# Changing a minibinder against an ABM domain-containing protein

The target is an ABM domain-containing protein from a Myxococcales bacterium.

Target sequence: MMIVATMKVKRSELEAFRSFEGLAARIMQRHGGALERAVFVDSGEGDWVREVHLVRFDDAAAFERYREDQELKSHAALRERCVLETEVLVGDEVDYYSSSIGSGSGNTAS

Starting binder sequence: GPEVKKISDNKFEFSYTYKGKEYKVIYDAKNKSVKSESGAVASEMALSTALRLEEGKITFEEFVEDLKEILKGLVKEEELEEQ

This is the structural model for those sequences.
Amino acid sequence: MMIVATMKVKRSELEAFRSFEGLAARIMQRHGGALERAVFVDSGEGDWVREVHLVRFDDAAAFERYREDQELKSHAALRERCVLETEVLVGDEVDYYSSSIGSGSGNTAS
Amino acid sequence: GPEVKKISDNKFEFSYTYKGKEYKVIYDAKNKSVKSESGAVASEMALSTALRLEEGKITFEEFVEDLKEILKGLVKEEELEEQ
Repeated sequence: MMIVATMKVKRSELEAFRSFEGLAARIMQRHGGALERAVFVDSGEGDWVREVHLVRFDDAAAFERYREDQELKSHAALRERCVLETEVLVGDEVDYYSSSIGSGSGNTAS
Repeated sequence: GPEVKKISDNKFEFSYTYKGKEYKVIYDAKNKSVKSESGAVASEMALSTALRLEEGKITFEEFVEDLKEILKGLVKEEELEEQ
């Protein structure tokens, strides 16, 4: 199960945001998840930047356990302070490009 | 309290207004996406609950109640931060 999260982050809160996301990434790992890739995007415009995160979970139940984690919940207000917008999508990993990227996968789709 | 509005056949808006601040989450069942103007945690919680609804593990009424509780939680945390 792949999750794509796109976040619009206050420039002034970027350090706090990244501290929270480091915590969240550790919490993901104890629930069968991983933050696999994070991309920073700065257009130079306005008081905000973007980050795009690719997150993997074993299944929807693993994601639900992560969501209910009490340590994660105790820091939710910090993230709400840092983030102006979030869009979250559920997707599937593709391997059409795996030979070009040099990545192997045991669960390829046709 | 929290409100639910059907925007279209596959799109629902969940909102909660408290002390002039609006907490809004938009669920799109067709695109399997959640957008939040109030924070990433609400979007992740809403998406997880929406997946349970799509899998038939909860009813629509349970889904609505779960999202209302998520929105109430955001308000409570905002109040603590204001102190």

All structures and shifts in binding described here are computed predictions, not experimental observations.

## Trial 1: Valine in place of Lys32, alanine in place of Ser38, tyrosine in place of Ser43

Problem: What follows from changing the binder's fourth strand, the next loop and the first helix together?

Solution: The variant is expected to be a weaker binder than the starting design, which remains the template. Neither can be placed reliably on the target, so contacts offer no explanation.

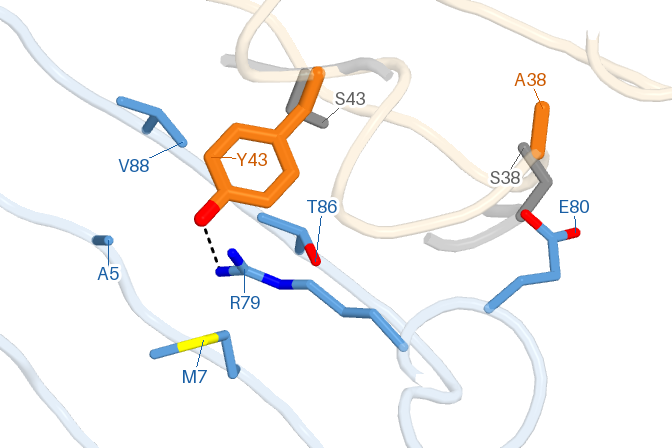
Tyrosine in place of Ser43 and alanine in place of Ser38, with old side chains gray, new ones orange, and target residues, including Arg79, Glu80 and Thr86, blue. Throughout, dashed lines are the polar contacts of just the one model drawn; the text counts only contacts that most of the models share.

## Trial 2: Arginine in place of Lys32

Problem: Does exchanging one positive side chain for another on the binder's fourth strand matter?

Solution: This design is expected to be a far stronger binder and becomes the template. It now has a well-defined position, with binder Arg32 resting against target Val90 and their backbones hydrogen-bonded. Since that bond needs no particular side chain, the contacts do not fully explain arginine's advantage.

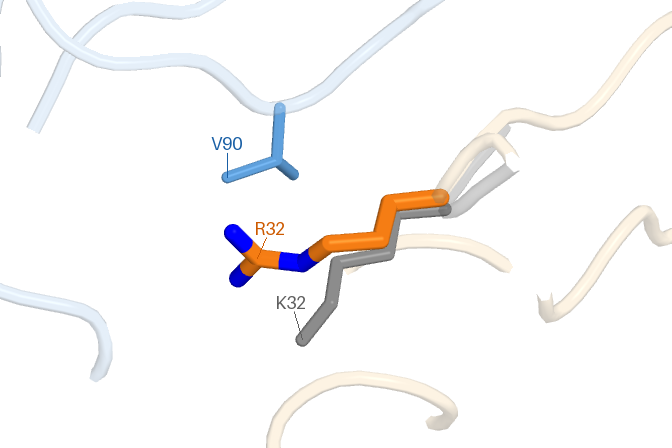
Arginine in place of Lys32, with target Val90.

## Trial 3: Leucine in place of Glu81

Problem: What happens when an acid in the binder's second helix becomes hydrophobic?

Solution: Predicted binding is about the same, and the template stays. Leucine keeps glutamate's contact with target Ala77 and adds target Arg81. Meanwhile, target Arg67 trades its salt bridge with binder Glu44 for contacts with binder Met45 and Ser48, so gains and losses may cancel.

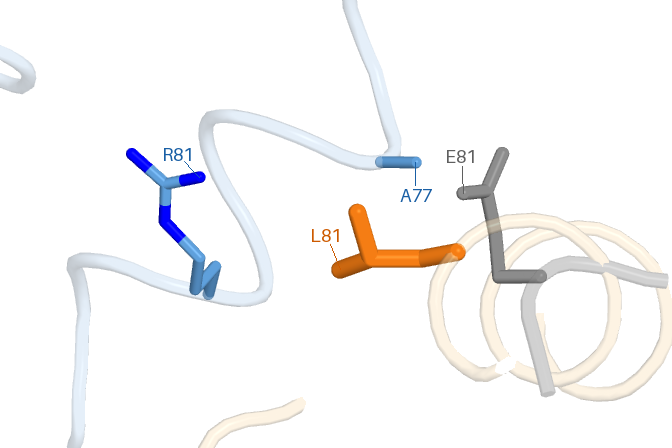
Leucine in place of Glu81, with target Ala77 and Arg81.

## Trial 4: Isoleucine in place of Glu81

Problem: How does isoleucine, which branches closer to the backbone, fare at the same position?

Solution: It is expected to bind about as well as the template, so Glu81 stays. Isoleucine also keeps target Ala77 and reaches target Arg81, while binder Leu74 meets target Glu80. Extra hydrophobic contact here seems to be worth little.

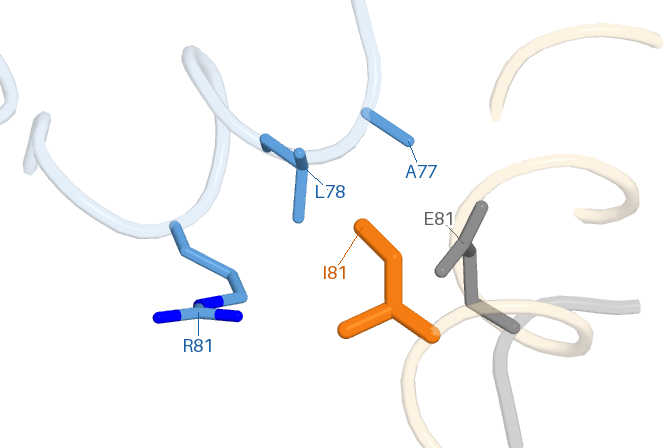
Isoleucine in place of Glu81, with target Ala77, Leu78 and Arg81.

## Trial 5: Lysine in place of Glu37, glutamate in place of Ala42, arginine in place of Glu44

Problem: What comes of rearranging charges in the binder's first helix and the loop before it?

Solution: A far weaker binder is expected, and the template is kept. Lys37 removes a like-charge pairing with target Glu85 but makes only glancing contact, and Glu42 creates a new such pairing with target Glu80. Binder Glu44 forms salt bridges with target Arg67 and Arg79. Arginine instead reaches target Glu21, Phe63 and Tyr66, and puts positive charge near Arg79. These mismatches plausibly hurt, though no change is isolated.

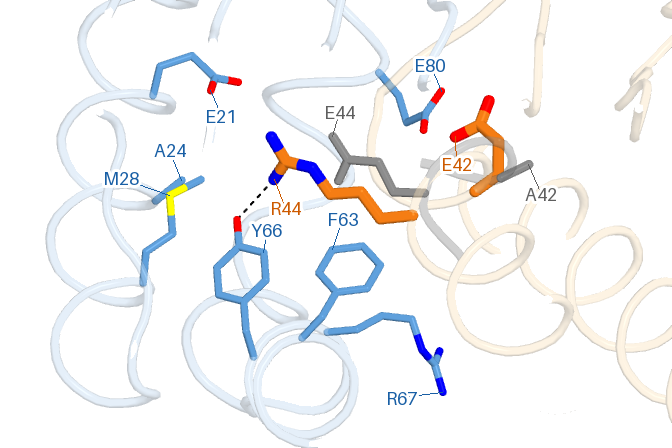
Arginine in place of Glu44 and glutamate in place of Ala42, with target residues including Glu21, Phe63, Tyr66 and Glu80.

## Trial 6: Phenylalanine in place of Val41, alanine in place of Ser43, valine in place of Ser48

Problem: What if the binder's loop gains an aromatic ring while its first helix loses two hydroxyls?

Solution: The result is expected to be a far stronger binder, and all three changes enter the template. Where Val41 touches target Ala76 and Glu80, Phe41 nestles among target Phe20, Arg67, Leu72, Ala76 and Arg79. Ala43 keeps serine's contact with target Thr86, and Val48 extends the contact with target Phe63 to Glu64 and Arg67.

Binder Ser38 and Gly39 also gain backbone hydrogen bonds, although salt bridges to target Glu64 and Arg67 disappear. Burying more nonpolar surface probably helps, but the credit belongs to the changes as a group.

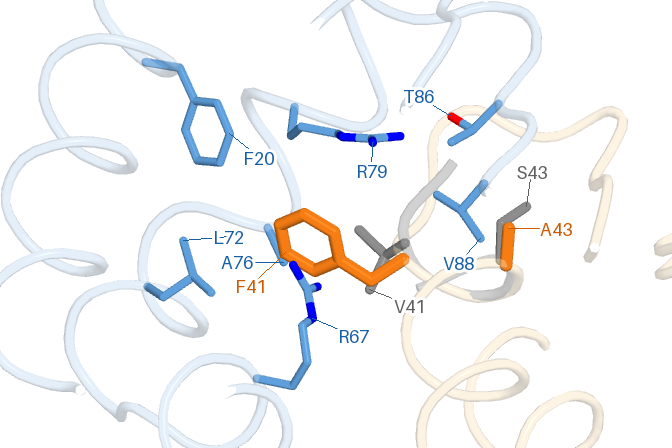
Phenylalanine in place of Val41 and alanine in place of Ser43, with target residues including Phe20, Leu72, Ala76 and Thr86.

## Trial 7: Phenylalanine in place of Tyr23

Problem: Does removing a hydroxyl from the binder's third strand make a difference?

Solution: This variant is expected to be a weaker binder, so Tyr23 stays. Neither residue contacts the target consistently. Binder Ser38 and Gly39 lose their backbone bonds to target Leu84, Arg79 and Val83, while bonds to target Glu80 and Arg67 return. The effect is presumably indirect, perhaps through a shifted loop.

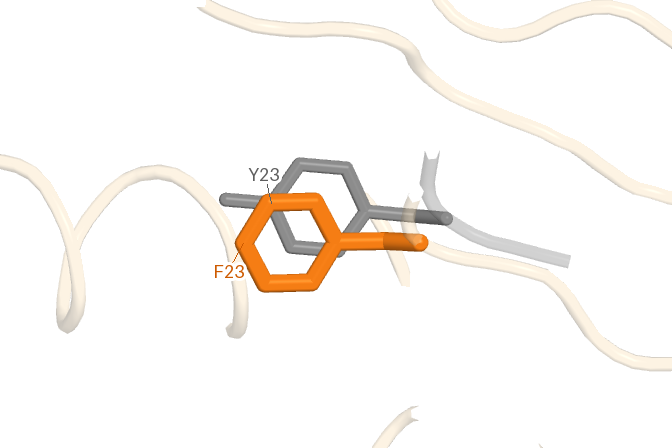
Phenylalanine in place of Tyr23, with no target residue near enough to draw.

## Trial 8: Lysine in place of Glu3

Problem: What does reversing a charge on the binder's first strand do?

Solution: The prediction is a weaker binder, and the template keeps Glu3. Neither side chain has a lasting target contact. Binder Arg52 regains its salt bridge with target Glu64, but the backbone bonds of binder Ser38 and Gly39 vanish again. That loss may matter, though how the change causes it is unclear.

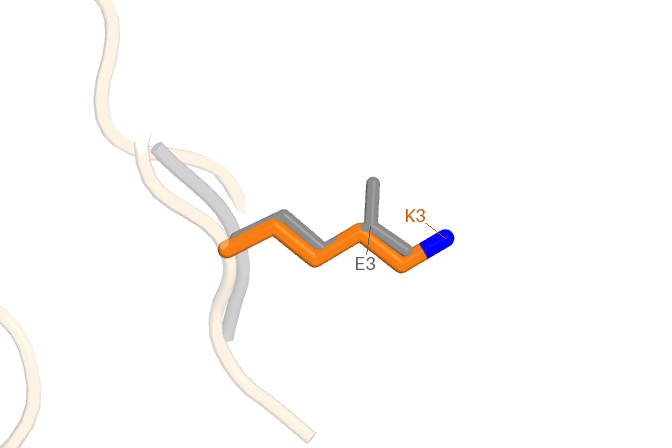
Lysine in place of Glu3, with no target residue close enough to show.

## Trial 9: Leucine in place of Arg32, leucine in place of Glu37, lysine in place of Met45

Problem: How do leucines in the binder's strand and loop combine with a positive charge in its first helix?

Solution: Together they are expected to make a far weaker binder, and none is kept. Leu32 preserves the contacts with target Val90. Leu37 lies against target Glu85, which loses its packing with binder Lys35, and the loop's backbone bonds rearrange. Met45 grazes target Arg67, whereas Lys45 finds no stable partner. Repulsion from that arginine is possible, but the causes cannot be separated.

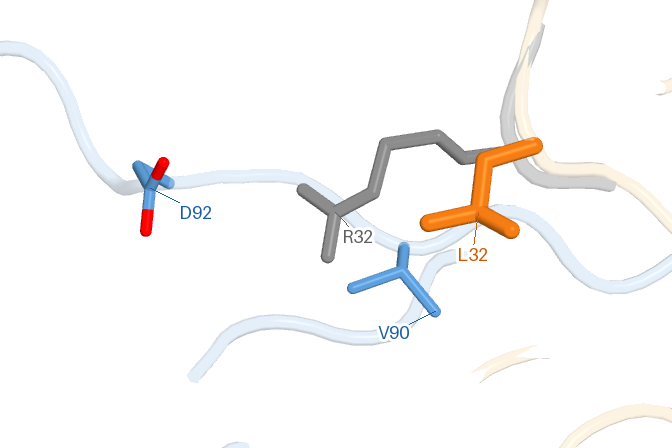
Leucine in place of Arg32, with target Val90 and Asp92.

## Trial 10: Glutamine in place of Arg32, alanine in place of Ser36, leucine in place of Ala43

Problem: What happens when two changes in the binder's fourth strand accompany a larger residue in its first helix?

Solution: The design is expected to be a far weaker binder, and the template stands. In the template, Arg32 meets target Val90, while Ser36 and Ala43 meet target Thr86. The variant has no reliable placement. Leucine may crowd Thr86, though it is not tested alone.

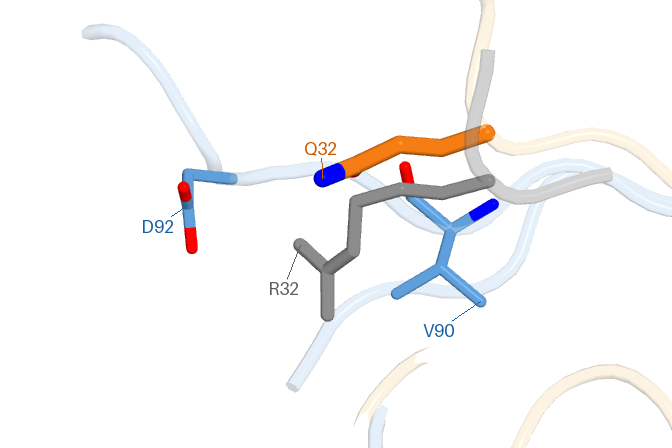
Glutamine in place of Arg32, with target Val90 and Asp92.

## Trial 11: Valine in place of Arg32, tyrosine in place of Ser38, histidine in place of Ala43

Problem: How does the binder respond to valine in its strand and rings in its loop and first helix?

Solution: Far weaker binding is predicted, so the changes are dropped. The template's contacts at these positions, with target Val90, Leu84 and Thr86, give way to an uncertain placement. Tyrosine, leucine and histidine at binder position 43 all appear in losing designs, suggesting limited room, but always alongside other changes, including one at position 32.

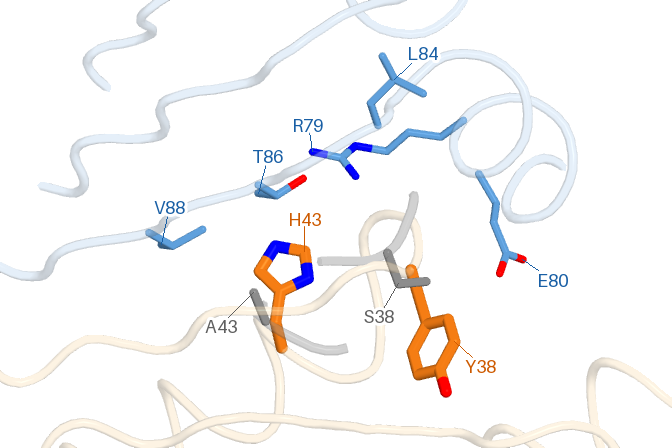
Tyrosine in place of Ser38 and histidine in place of Ala43, with target residues including Arg79, Leu84 and Thr86.

## Trial 12: Aspartate in place of Met45

Problem: What does a short acid do in this part of the binder's first helix?

Solution: The variant is expected to be a stronger binder and becomes the template. Methionine only brushes target Arg67, whereas aspartate forms a salt bridge with it, the likely source of the gain. Binder Glu44 also comes to rest against target Val88.

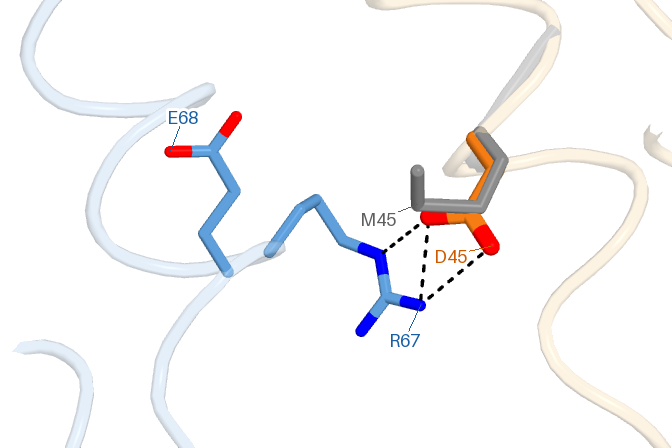
Aspartate in place of Met45, with target Arg67 and Glu68.

## Trial 13: Alanine in place of Ser36

Problem: Does this hydroxyl on the binder's fourth strand matter?

Solution: Expected binding is essentially unchanged, and Ser36 stays. Both residues hydrogen-bond to target Thr86 backbone to backbone, which probably explains why the hydroxyl is dispensable.

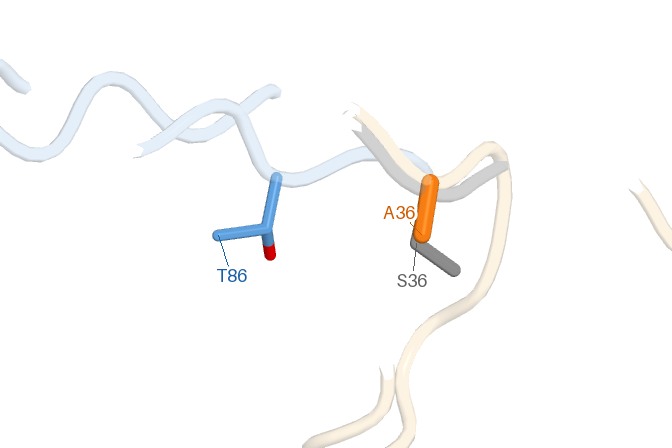
Alanine in place of Ser36, with target Thr86.

## Trial 14: Isoleucine in place of Glu37

Problem: What if this acid in the binder's loop becomes hydrophobic, with nothing else changed?

Solution: The design is expected to be a weaker binder, so Glu37 remains. Isoleucine removes the like charge beside target Glu85 but only skims that residue and target Leu84. Binder Lys35 loses its packing with Glu85, and binder Gly39 and Ala40 lose backbone bonds to target Arg79, as Ala40 turns to target Val83, Glu85 and Thr86. This rearrangement may outweigh any relief from repulsion.

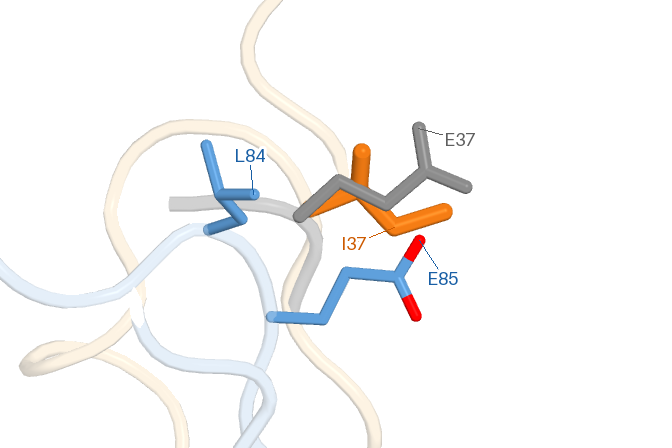
Isoleucine in place of Glu37, with target Leu84 and Glu85.

## Trial 15: Lysine in place of Glu78

Problem: How does a charge reversal in the binder's second helix fare?

Solution: A weaker binder is expected, and the template is unchanged. A like-charge pairing with target Glu80 becomes a salt bridge, while binder Glu44 loses contact with target Val88. These contacts do not readily explain the result, so a new salt bridge is no guarantee of improvement.

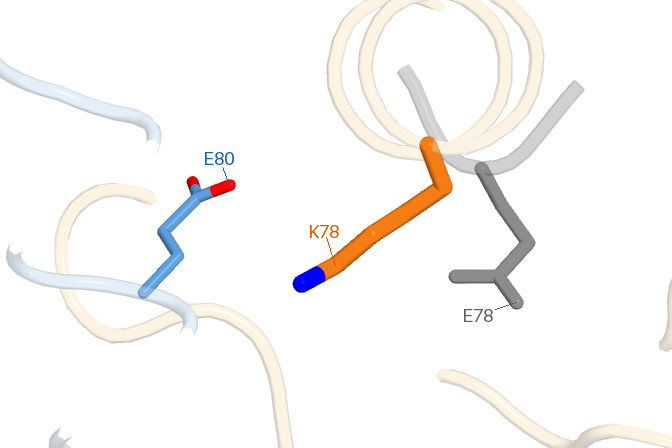
Lysine in place of Glu78, with target Glu80.

## Trial 16: Glycine in place of Ala46

Problem: What follows from removing a methyl group from the binder's first helix?

Solution: The variant is expected to bind much like the template, which keeps Ala46. Neither residue steadily touches the target. Glycine often destabilizes helices, but no cost is evident here.

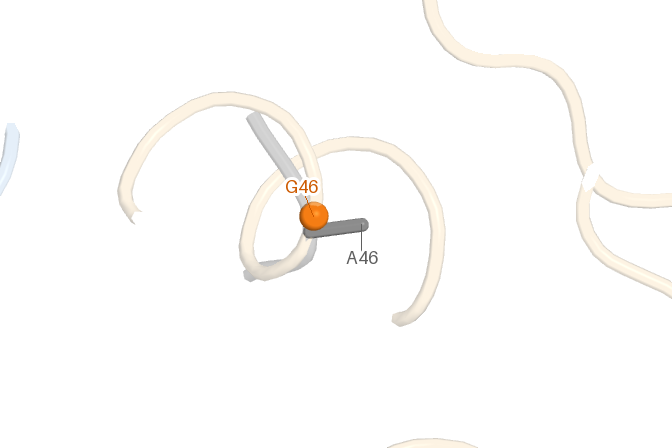
Glycine in place of Ala46, with no target residue near enough to draw.

## What this target wants from a binder

The best design comes from trial 12 and is expected to be a far stronger binder than the start, with a confidently modelled interface. It carries Arg32, Phe41, Ala43, Asp45 and Val48.

Final sequence: GPEVKKISDNKFEFSYTYKGKEYKVIYDAKNRSVKSESGAFAAEDALVTALRLEEGKITFEEFVEDLKEILKGLVKEEELEEQ

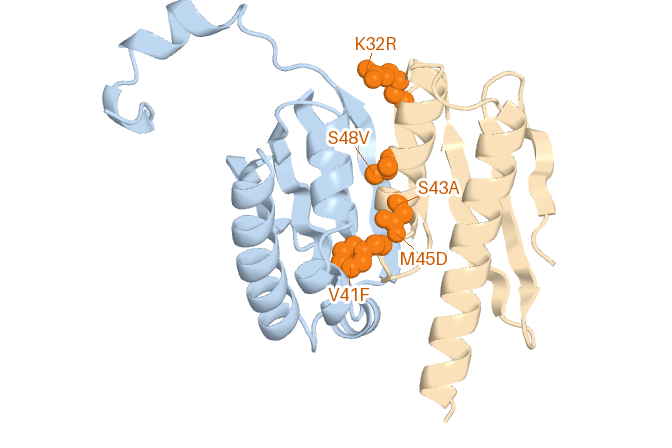
The final complex, with the target pale blue, the binder pale orange and side chains that differ from the start as orange spheres.

The predictions favor a binder strand paired with the target's: binder Arg32, Val34 and Ser36 bond through their backbones to target Val90, Val88 and Thr86. Arginine is preferred to lysine at position 32, while position 36 accepts serine or alanine.

They also favor a hydrophobic face. Binder Phe41 sits by target Phe20 and Leu72, a small Ala43 by target Thr86, and Val48 by target Phe63, a trio tested only together. Binder Leu47 and Leu51 extend this face toward target Ile3 and Met1. Around it, binder Glu44 and Asp45 pair with target Arg79 and Arg67, and binder Lys35 and Arg52 with target Glu85 and Glu64.

The predictions disfavor changes, even distant ones, that disturb the backbone bonds around binder Gly39. On evidence from combined changes only, they also disfavor bulk at binder position 43 and positive charge at 44 or 45. Hydrophobic residues at binder position 81 bring no clear gain, and binder Glu37 and Glu78 fare better than the replacements tried, despite lying near target acids.